# Substitutions in a nanobody against Immunity protein 8

The target is Immunity protein 8 from Paenibacillaceae, possibly just one domain of it.

Target sequence: MLIHKKEDYILIKPSLKFLGVAFPPDSDDDFWVVLSAEIGEEGSKGVDVFYFNLTTPKRLMYVLQNQKAVFKRGLIIVDKYDYETAKKIIQDIILECKGETWHEVRSNIMKYCMSEYGD

Starting nanobody sequence: EVQLVESGGGLVQPGGSLRLSCAASGFTISDNYIIGWVRRAPGKGEELVAYILPEFLQTWYADSVKGRFTISADISKNTAYLQMNSLRVEDTAVYYCARQPAGHAYRLRFDYWGQGTLVTVSS

Predicted complex (target, then binder):
């Protein structure tokens, strides 16, 4: 008889509750936006807010004409702005971010973005 | 301490131009901030006129000013600018520079504001 570890059955699963953009782009293929993601425990109402960077090759090349390098945690590069595509990408990212505590889940999510508190 | 200091307001005739400056101190404008220009006309609420995300040169303009106003930033001077061309009487307002974290939620939540600079467009 195999005994499963308690951790294997009780991992907290993050869920994307809402995704917003403060300033939606005017152009589908030339933008840099910050997406605000409300992520919380699946089945719970509480959320923390996380910020994801989303850009396109065209904007990235323009920025690089004005600085030698871009260095940004968790940069998501797409060919065009599409809200549903961005939402799916973020949902897929956070599916990998399970943990035994919300702190651990939050820490895993933060590998791809920043929290609203800048940590 | 965080400060935003506007300058460049004044009296101008319709069709004229003004350049507003917003000198920032206590933070670096390119460090994950949006700098916005907000105006208040007498008897009206606040209107976001334009913003810039200086780190990545992303801008936005209200329909009421698109094509006439240009927002820019000089990171080396930690300063944002609003070039206002083809001014109209309805552009008369106190113009405030304001900042917000770039990743703030999907609506305006400016956390620090300047004192404002008056722009009067009149014959």
């Amino acid at each position: 008889m195999l005994i499963h570890k308690k951790e294997d059955y009780i991992l907290i699963k993050p869920s994307l509750k809402f995704l917003g953009v403060a300033f939606p782009p005017d152009s589908d293929d030339d933008f840099w936006v910050v997406l605000s993601a409300e992520i919380g425990e699946e089945g719970s109402k509480g959320v923390d807010v996380f910020y994801f960077n989303l850009t396109t090759p065209k904007r990235l090349m323009y920025v690089l004409q004005n600085q030698k390098a871009v260095f940004k945690r968790g940069l998501i590069i797409v060919d065009k702005y599409d809200y549903e595509t961005a939402k799916k990408i973020i949902q897929d990212i956070i599916l990998e971010c399970k943990g035994e505590t919300w702190h651990e889940v939050r820490s895993n999510i933060m590998k791809y973005c920043m929290s609203e508190y800048g940590d | 301490e965080v400060q935003l200091v506007e300058s460049g307001g004044g009296l101008v005739q319709p069709g004229g131009s003004l350049r507003l400056s917003c000198a920032a101190s206590g933070f670096t404008i390119s460090d994950n901030y949006i700098i916005g220009w907000v105006r208040r006309a007498p008897g009206k609420g606040e209107e976001l006129v334009a913003y810039i995300l200086p780190e990545f040169l992303q801008t936005w303009y209200a329909d009421s000013v698109k094509g006439r106003f240009t927002i820019s930033a000089d990171i080396s001077k930690n300063t944002a600018y609003l070039q206002m061309n083809s001014l109209r009487v309805e552009d008369t307002a106190v113009y405030y520079c304001a900042r917000q974290p770039a990743g703030h939620a999907y609506r305006l939540r400016f956390d620090y504001w300047g004192q404002g600079t008056l722009v009067t467009v009149s014959s």

The site on the target spans a helical patch (Arg59, Tyr62, Val63, Asn66), strands (including Trp32, Val34, Ser36, Glu38 and Tyr51) and loops (including Phe23, Lys72 and Glu116). The starting nanobody engages it mainly through its second binding loop, CDR2. All structures and binding effects here are computed predictions, not experimental measurements. Each mutant is built from and compared with the incumbent, the best design so far, and substitutions always refer to the nanobody.

1. With Phe56Asn, Gln58Asn and Gly103Tyr, predicted affinity falls sharply. In the incumbent, Phe56 rests against target Trp32, Val63 and Lys72, while nanobody Gln58 hydrogen-bonds to the Trp32 backbone. Removing the ring and shortening the amide side chain may undermine this grip, but the mutant cannot be placed reliably, so its contacts are unknown.

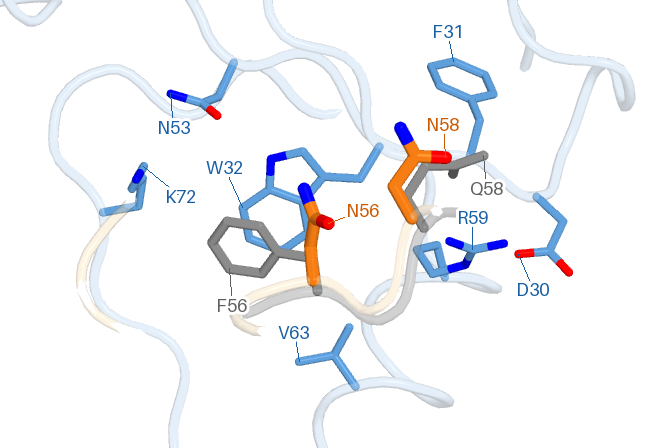
Phe56Asn and Gln58Asn near target Trp32, Arg59, Val63 and Lys72, with old side chains gray, new ones orange and target residues blue. Only one of the repeated predictions is pictured each time, with dashes for its possible hydrogen bonds; the text counts only contacts that most of the models share.

2. Tyr51Asn, Gln58Leu and Tyr106Trp bring a large fall in predicted affinity. Nanobody Tyr51 normally lies against target Phe23 and hydrogen-bonds to its backbone. Asparagine offers less packing surface, and leucine at 58 has no side-chain hydrogen-bonding groups. Either could matter, though the mutant's binding position is too uncertain to tell.

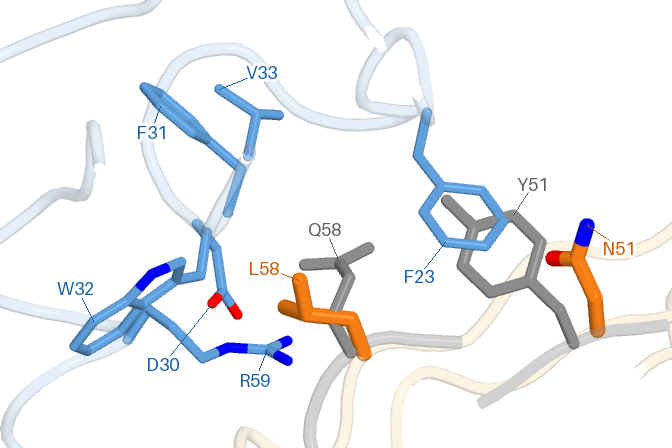
Gln58Leu and Tyr51Asn near target Phe23, Trp32 and Arg59.

3. With Leu57Phe and Gly103Tyr, predicted affinity rises. Phe57 keeps the contacts with target Arg59, Tyr62 and Asn66 and also reaches Val63. In CDR3, Tyr103 lies against target Tyr51 and Glu116, where glycine made little contact. New hydrogen bonds join nanobody Gln58 to target Arg59 and nanobody Tyr106 to target Glu38. Both rings plausibly cover unused surface, and this mutant becomes the incumbent.

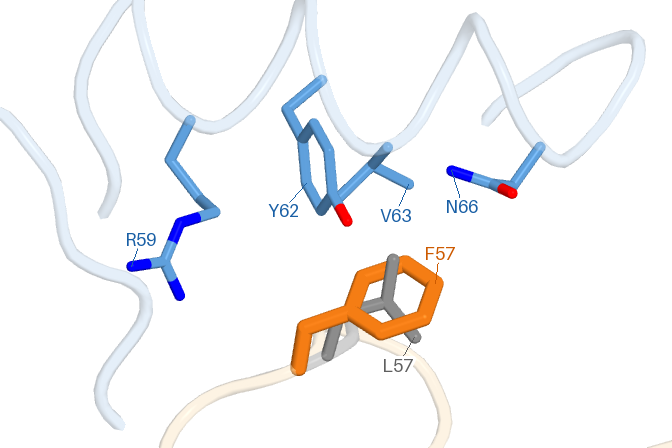
Leu57Phe beside target Arg59, Tyr62, Val63 and Asn66.

4. Phe57Leu and His104Leu make predicted affinity fall. Leu57 retains target Arg59 and Tyr62 but loses Val63 and Asn66, suggesting that a ring covers this helix better. Leu104 also gives up histidine's faint contact with target Glu116.

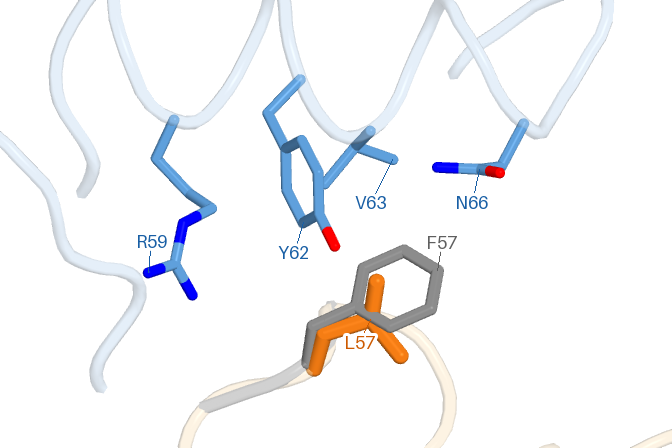
Phe57Leu beside target Arg59, Tyr62, Val63 and Asn66.

5. When Phe57Val is paired with His104Tyr, predicted affinity falls. Like leucine, valine misses target Val63 and Asn66, and Tyr104 finds no lasting partner. Hydrophobicity alone seems insufficient at position 57.

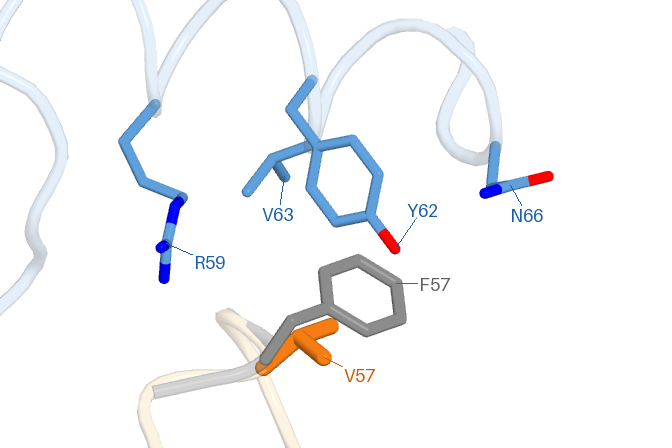
Phe57Val beside target Arg59, Tyr62, Val63 and Asn66.

6. Combining Glu55Asp, Phe56Tyr and Tyr103Gly gives a fall in predicted affinity. The shorter Asp55 loses the salt bridge to target Lys72, and Gly103 loses the packing against target Tyr51 and Glu116. Several hydrogen bonds appear, including one from Tyr56 to Lys72, and nanobody His104 now meets target Tyr51, but these apparently do not compensate.

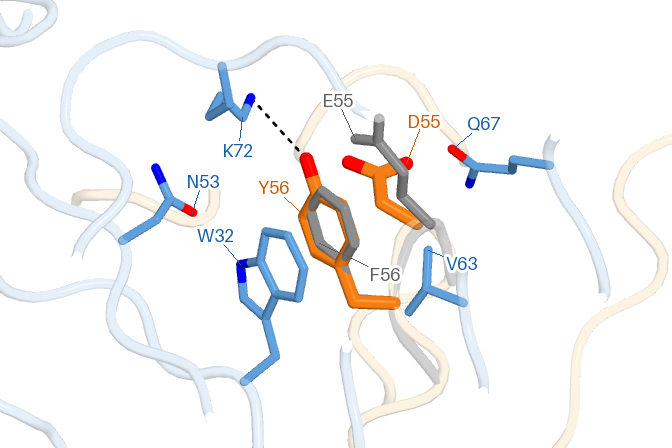
Phe56Tyr and Glu55Asp near target Trp32, Val63, Gln67 and Lys72.

7. Phe56Tyr and Leu108Trp leave predicted affinity essentially unchanged, so the incumbent stays. Tyr56 preserves the ring's contacts and adds a hydrogen bond to target Lys72, while nanobody Glu55 loses its salt bridge to that lysine. Trp108 keeps target Phe23 but loses Ala22. Gains and losses may cancel.

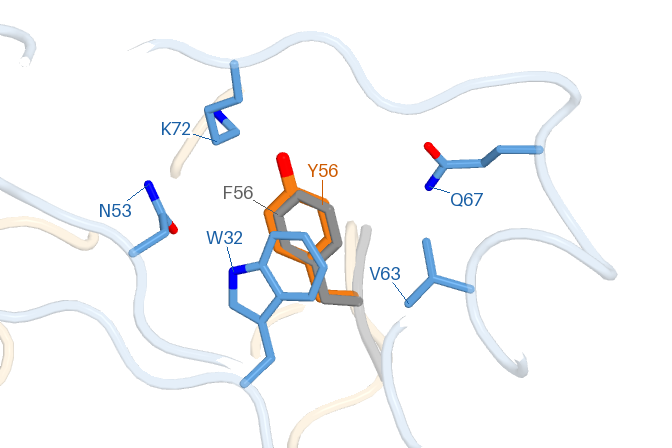
Phe56Tyr near target Trp32, Val63 and Lys72.

8. With Gln58Asn, Ala102Ile and His104Tyr, predicted affinity falls steeply. Asn58, one methylene shorter, still holds target Trp32 but loses the packing against Phe31 and the hydrogen bond to Arg59. Ile102 gains packing against target Val34, and position 104 remains marginal. Lost reach at 58 is a plausible cause, although it is not tested alone.

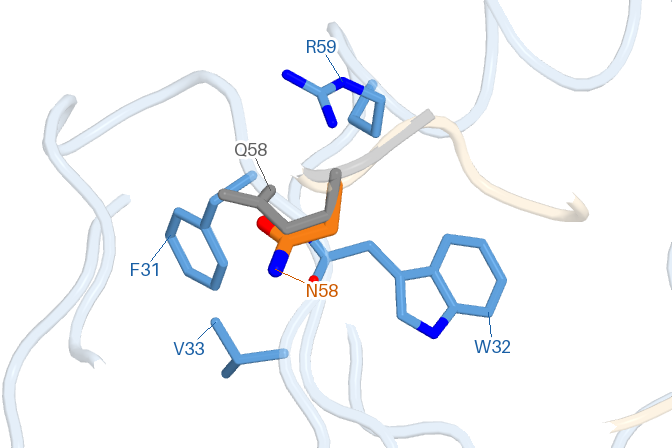
Gln58Asn near target Phe31, Trp32 and Arg59.

9. Asn32Val, Tyr103Leu and Tyr106Gly produce a large fall in predicted affinity. Val32 loses a hydrogen bond to target Lys72, and Leu103 trades target Glu116 for Val34. Removing the Tyr106 ring sacrifices packing against target Phe18, Val21 and Ser36, plus the hydrogen bond to Glu38. The nanobody shifts and its Phe56 and Gln58 lose contacts too, so the damage appears to spread.

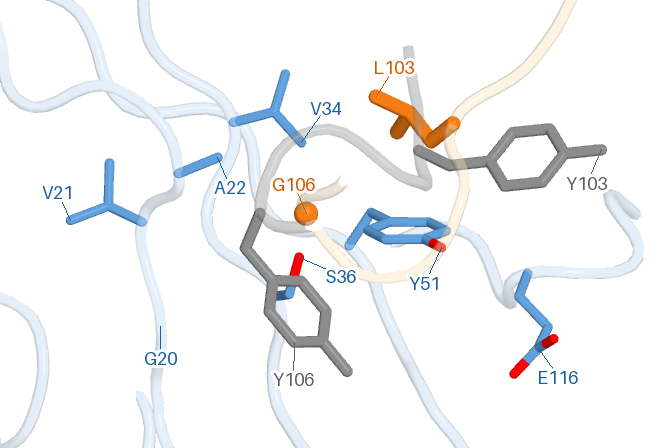
Tyr103Leu and Tyr106Gly near target Val21, Val34, Ser36, Tyr51 and Glu116.

10. Phe57Tyr, Gln100Val and Arg109Lys make predicted affinity rise. Tyr57 still covers target Tyr62, Val63 and Asn66, though its backbone hydrogen bond to Arg59 disappears. Nanobody His104 gains a hydrogen bond to target Glu116. Positions 100 and 109 make no stable target contact before or after, so the contacts do not fully explain the gain. All three substitutions pass into the new incumbent.

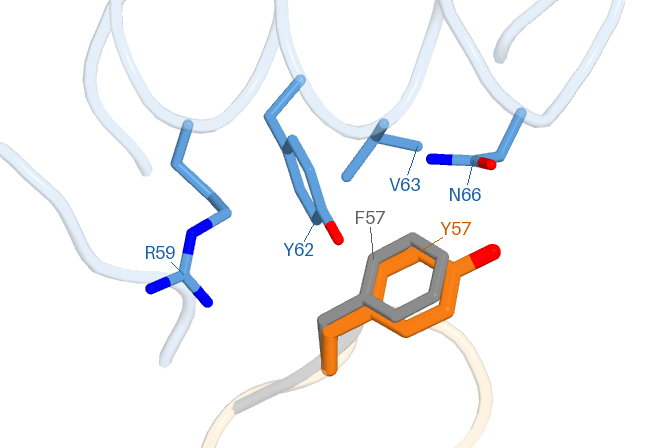
Phe57Tyr beside target Arg59, Tyr62, Val63 and Asn66.

11. After Tyr57Leu and Tyr103Gly, predicted affinity falls sharply. Leu57 regains the backbone bond to target Arg59 but loses Val63 and Asn66. Gly103 keeps its backbone bond to target Ser36 but loses Tyr51 and Glu116. Backbone bonds seem a poor replacement for the surface these rings cover.

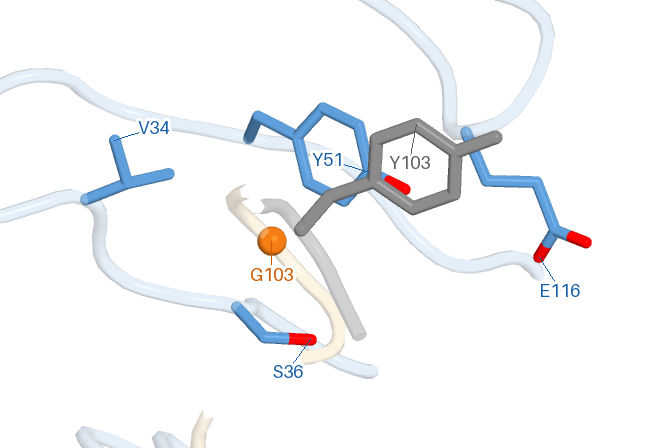
Tyr103Gly near target Val34, Ser36, Tyr51 and Glu116.

12. For Tyr103Phe, Ala105Val and Leu108Phe, predicted affinity falls. Phe103 stays against target Tyr51 and forms a backbone bond to it, but loses the hydrogen bonds to target Ser36 and the Glu116 backbone, along with packing against Glu116. Val105 and Phe108 both add hydrophobic contact, which hints that the missing tyrosine hydroxyl matters.

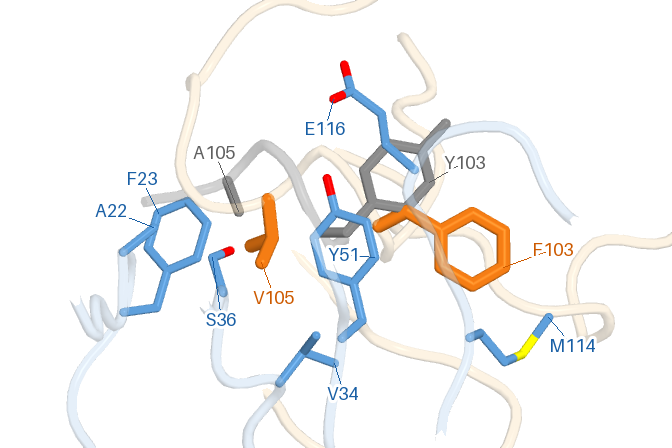
Tyr103Phe and Ala105Val near target Ala22, Val34, Ser36, Tyr51 and Glu116.

13. Tyr103Leu, Ala105Leu and Arg107Lys lead to a fall in predicted affinity. Leu103 keeps target Tyr51 but loses Ser36 and Glu116. Lys107, despite its positive charge, does not maintain arginine's salt bridge to target Glu38. Nanobody Ala102 and His104 also lose contacts, and together these losses probably outweigh the packing of Leu105 against target Ala22.

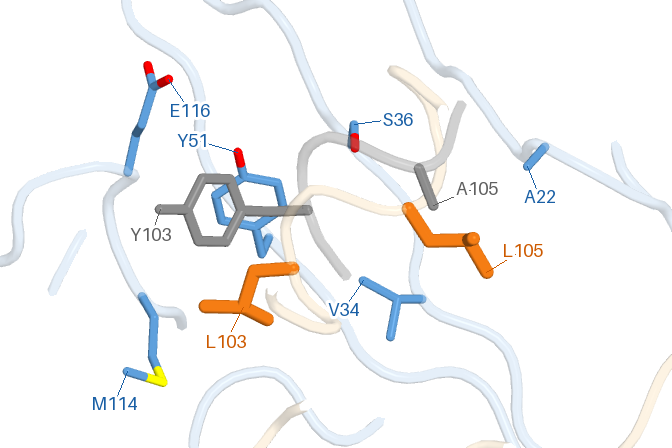
Tyr103Leu and Ala105Leu near target Ala22, Ser36, Tyr51 and Glu116.

14. With Phe56Met and Tyr57Phe, predicted affinity falls. Met56 retains target Trp32 and Lys72 but misses Val63, and nanobody Glu55 loses a backbone bond to target Gln67. Phe57 keeps its helix packing and recovers the backbone bond to target Arg59. Flexible methionine may fit less well than a ring, although removing the hydroxyl at 57 could contribute.

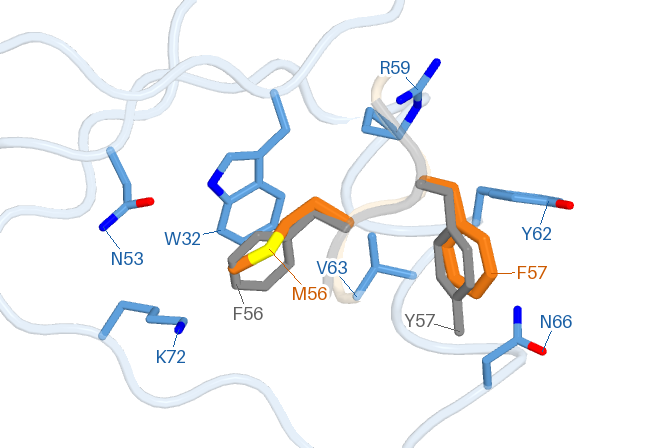
Phe56Met and Tyr57Phe near target Trp32, Arg59, Tyr62, Val63 and Lys72.

15. Tyr57Glu, Ala105Val and Arg107Leu together make predicted affinity fall. Glu57 hydrogen-bonds to target Tyr62 but no longer covers Val63 or Asn66. Leu107 cannot form the salt bridge to target Glu38, and nanobody Gln58 loses its bond to target Arg59. New packing between Val105 and target Val34 is apparently not enough.

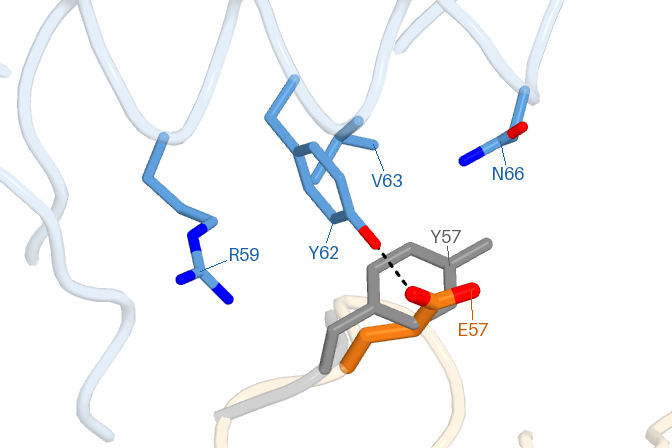
Tyr57Glu beside target Arg59, Tyr62, Val63 and Asn66.

16. When Asn32Lys accompanies Phe56Asp, predicted affinity falls. Position 32 only grazes target Tyr51 either way. Asp56 leaves target Trp32, Val63 and Lys72 for Asn66, and the salt bridge to Lys72 passes from nanobody Glu55 to nanobody Asp31. A small, charged side chain seems ill suited to this largely hydrophobic patch.

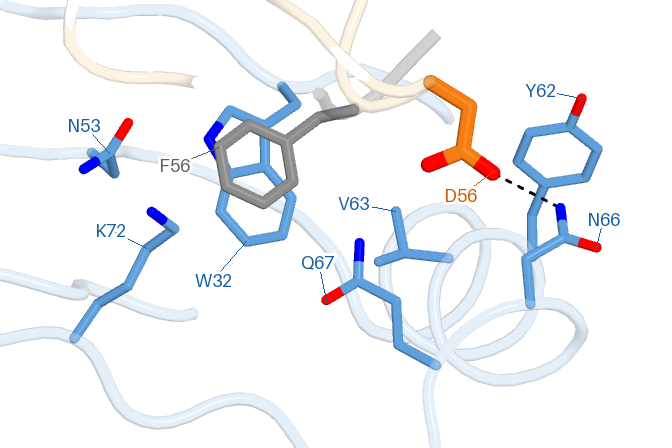
Phe56Asp near target Trp32, Val63, Asn66 and Lys72.

The best design is mutant 10, which differs from the start by Leu57Tyr, Gln100Val, Gly103Tyr and Arg109Lys. Its predicted affinity is far above the starting design's, and its interface is modelled with confidence.

Final sequence: EVQLVESGGGLVQPGGSLRLSCAASGFTISDNYIIGWVRRAPGKGEELVAYILPEFYQTWYADSVKGRFTISADISKNTAYLQMNSLRVEDTAVYYCARVPAYHAYRLKFDYWGQGTLVTVSS

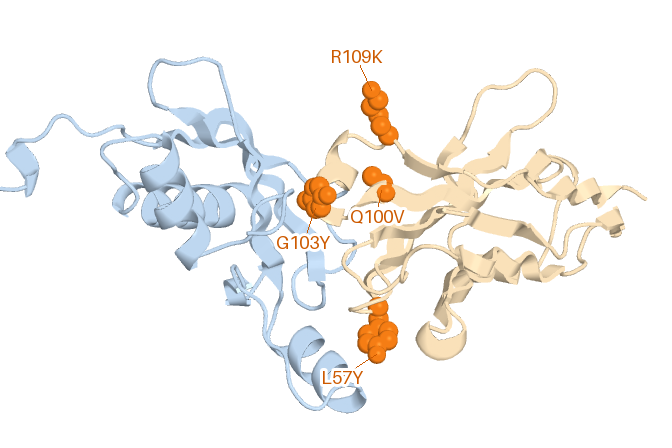
The final complex, with the target pale blue, the nanobody pale orange and side chains that differ from the start as orange spheres.

In CDR2, the predictions favor an aromatic ring at 56 against target Trp32, Val63 and Lys72, another at 57 along the helix, and glutamine at 58, long enough to reach target Phe31 and Arg59. Nanobody Glu55 pairs with target Lys72, while nanobody Leu48, Tyr51, Trp60 and Leu108 gather around target Phe23.

In CDR3, they favor tyrosine at 103 against target Tyr51 and Glu116, with nanobody His104 also bonding to Glu116. Tyrosine at 106 covers target Phe18, Val21 and Ser36, and both it and arginine at 107 engage target Glu38.

Because every mutant combines substitutions, these preferences are inferences. They argue against non-aromatic residues at 56, 57 and 103, against shortening polar side chains that already reach a partner, and against trading CDR3's hydrogen bonds or salt bridge for extra hydrophobic bulk.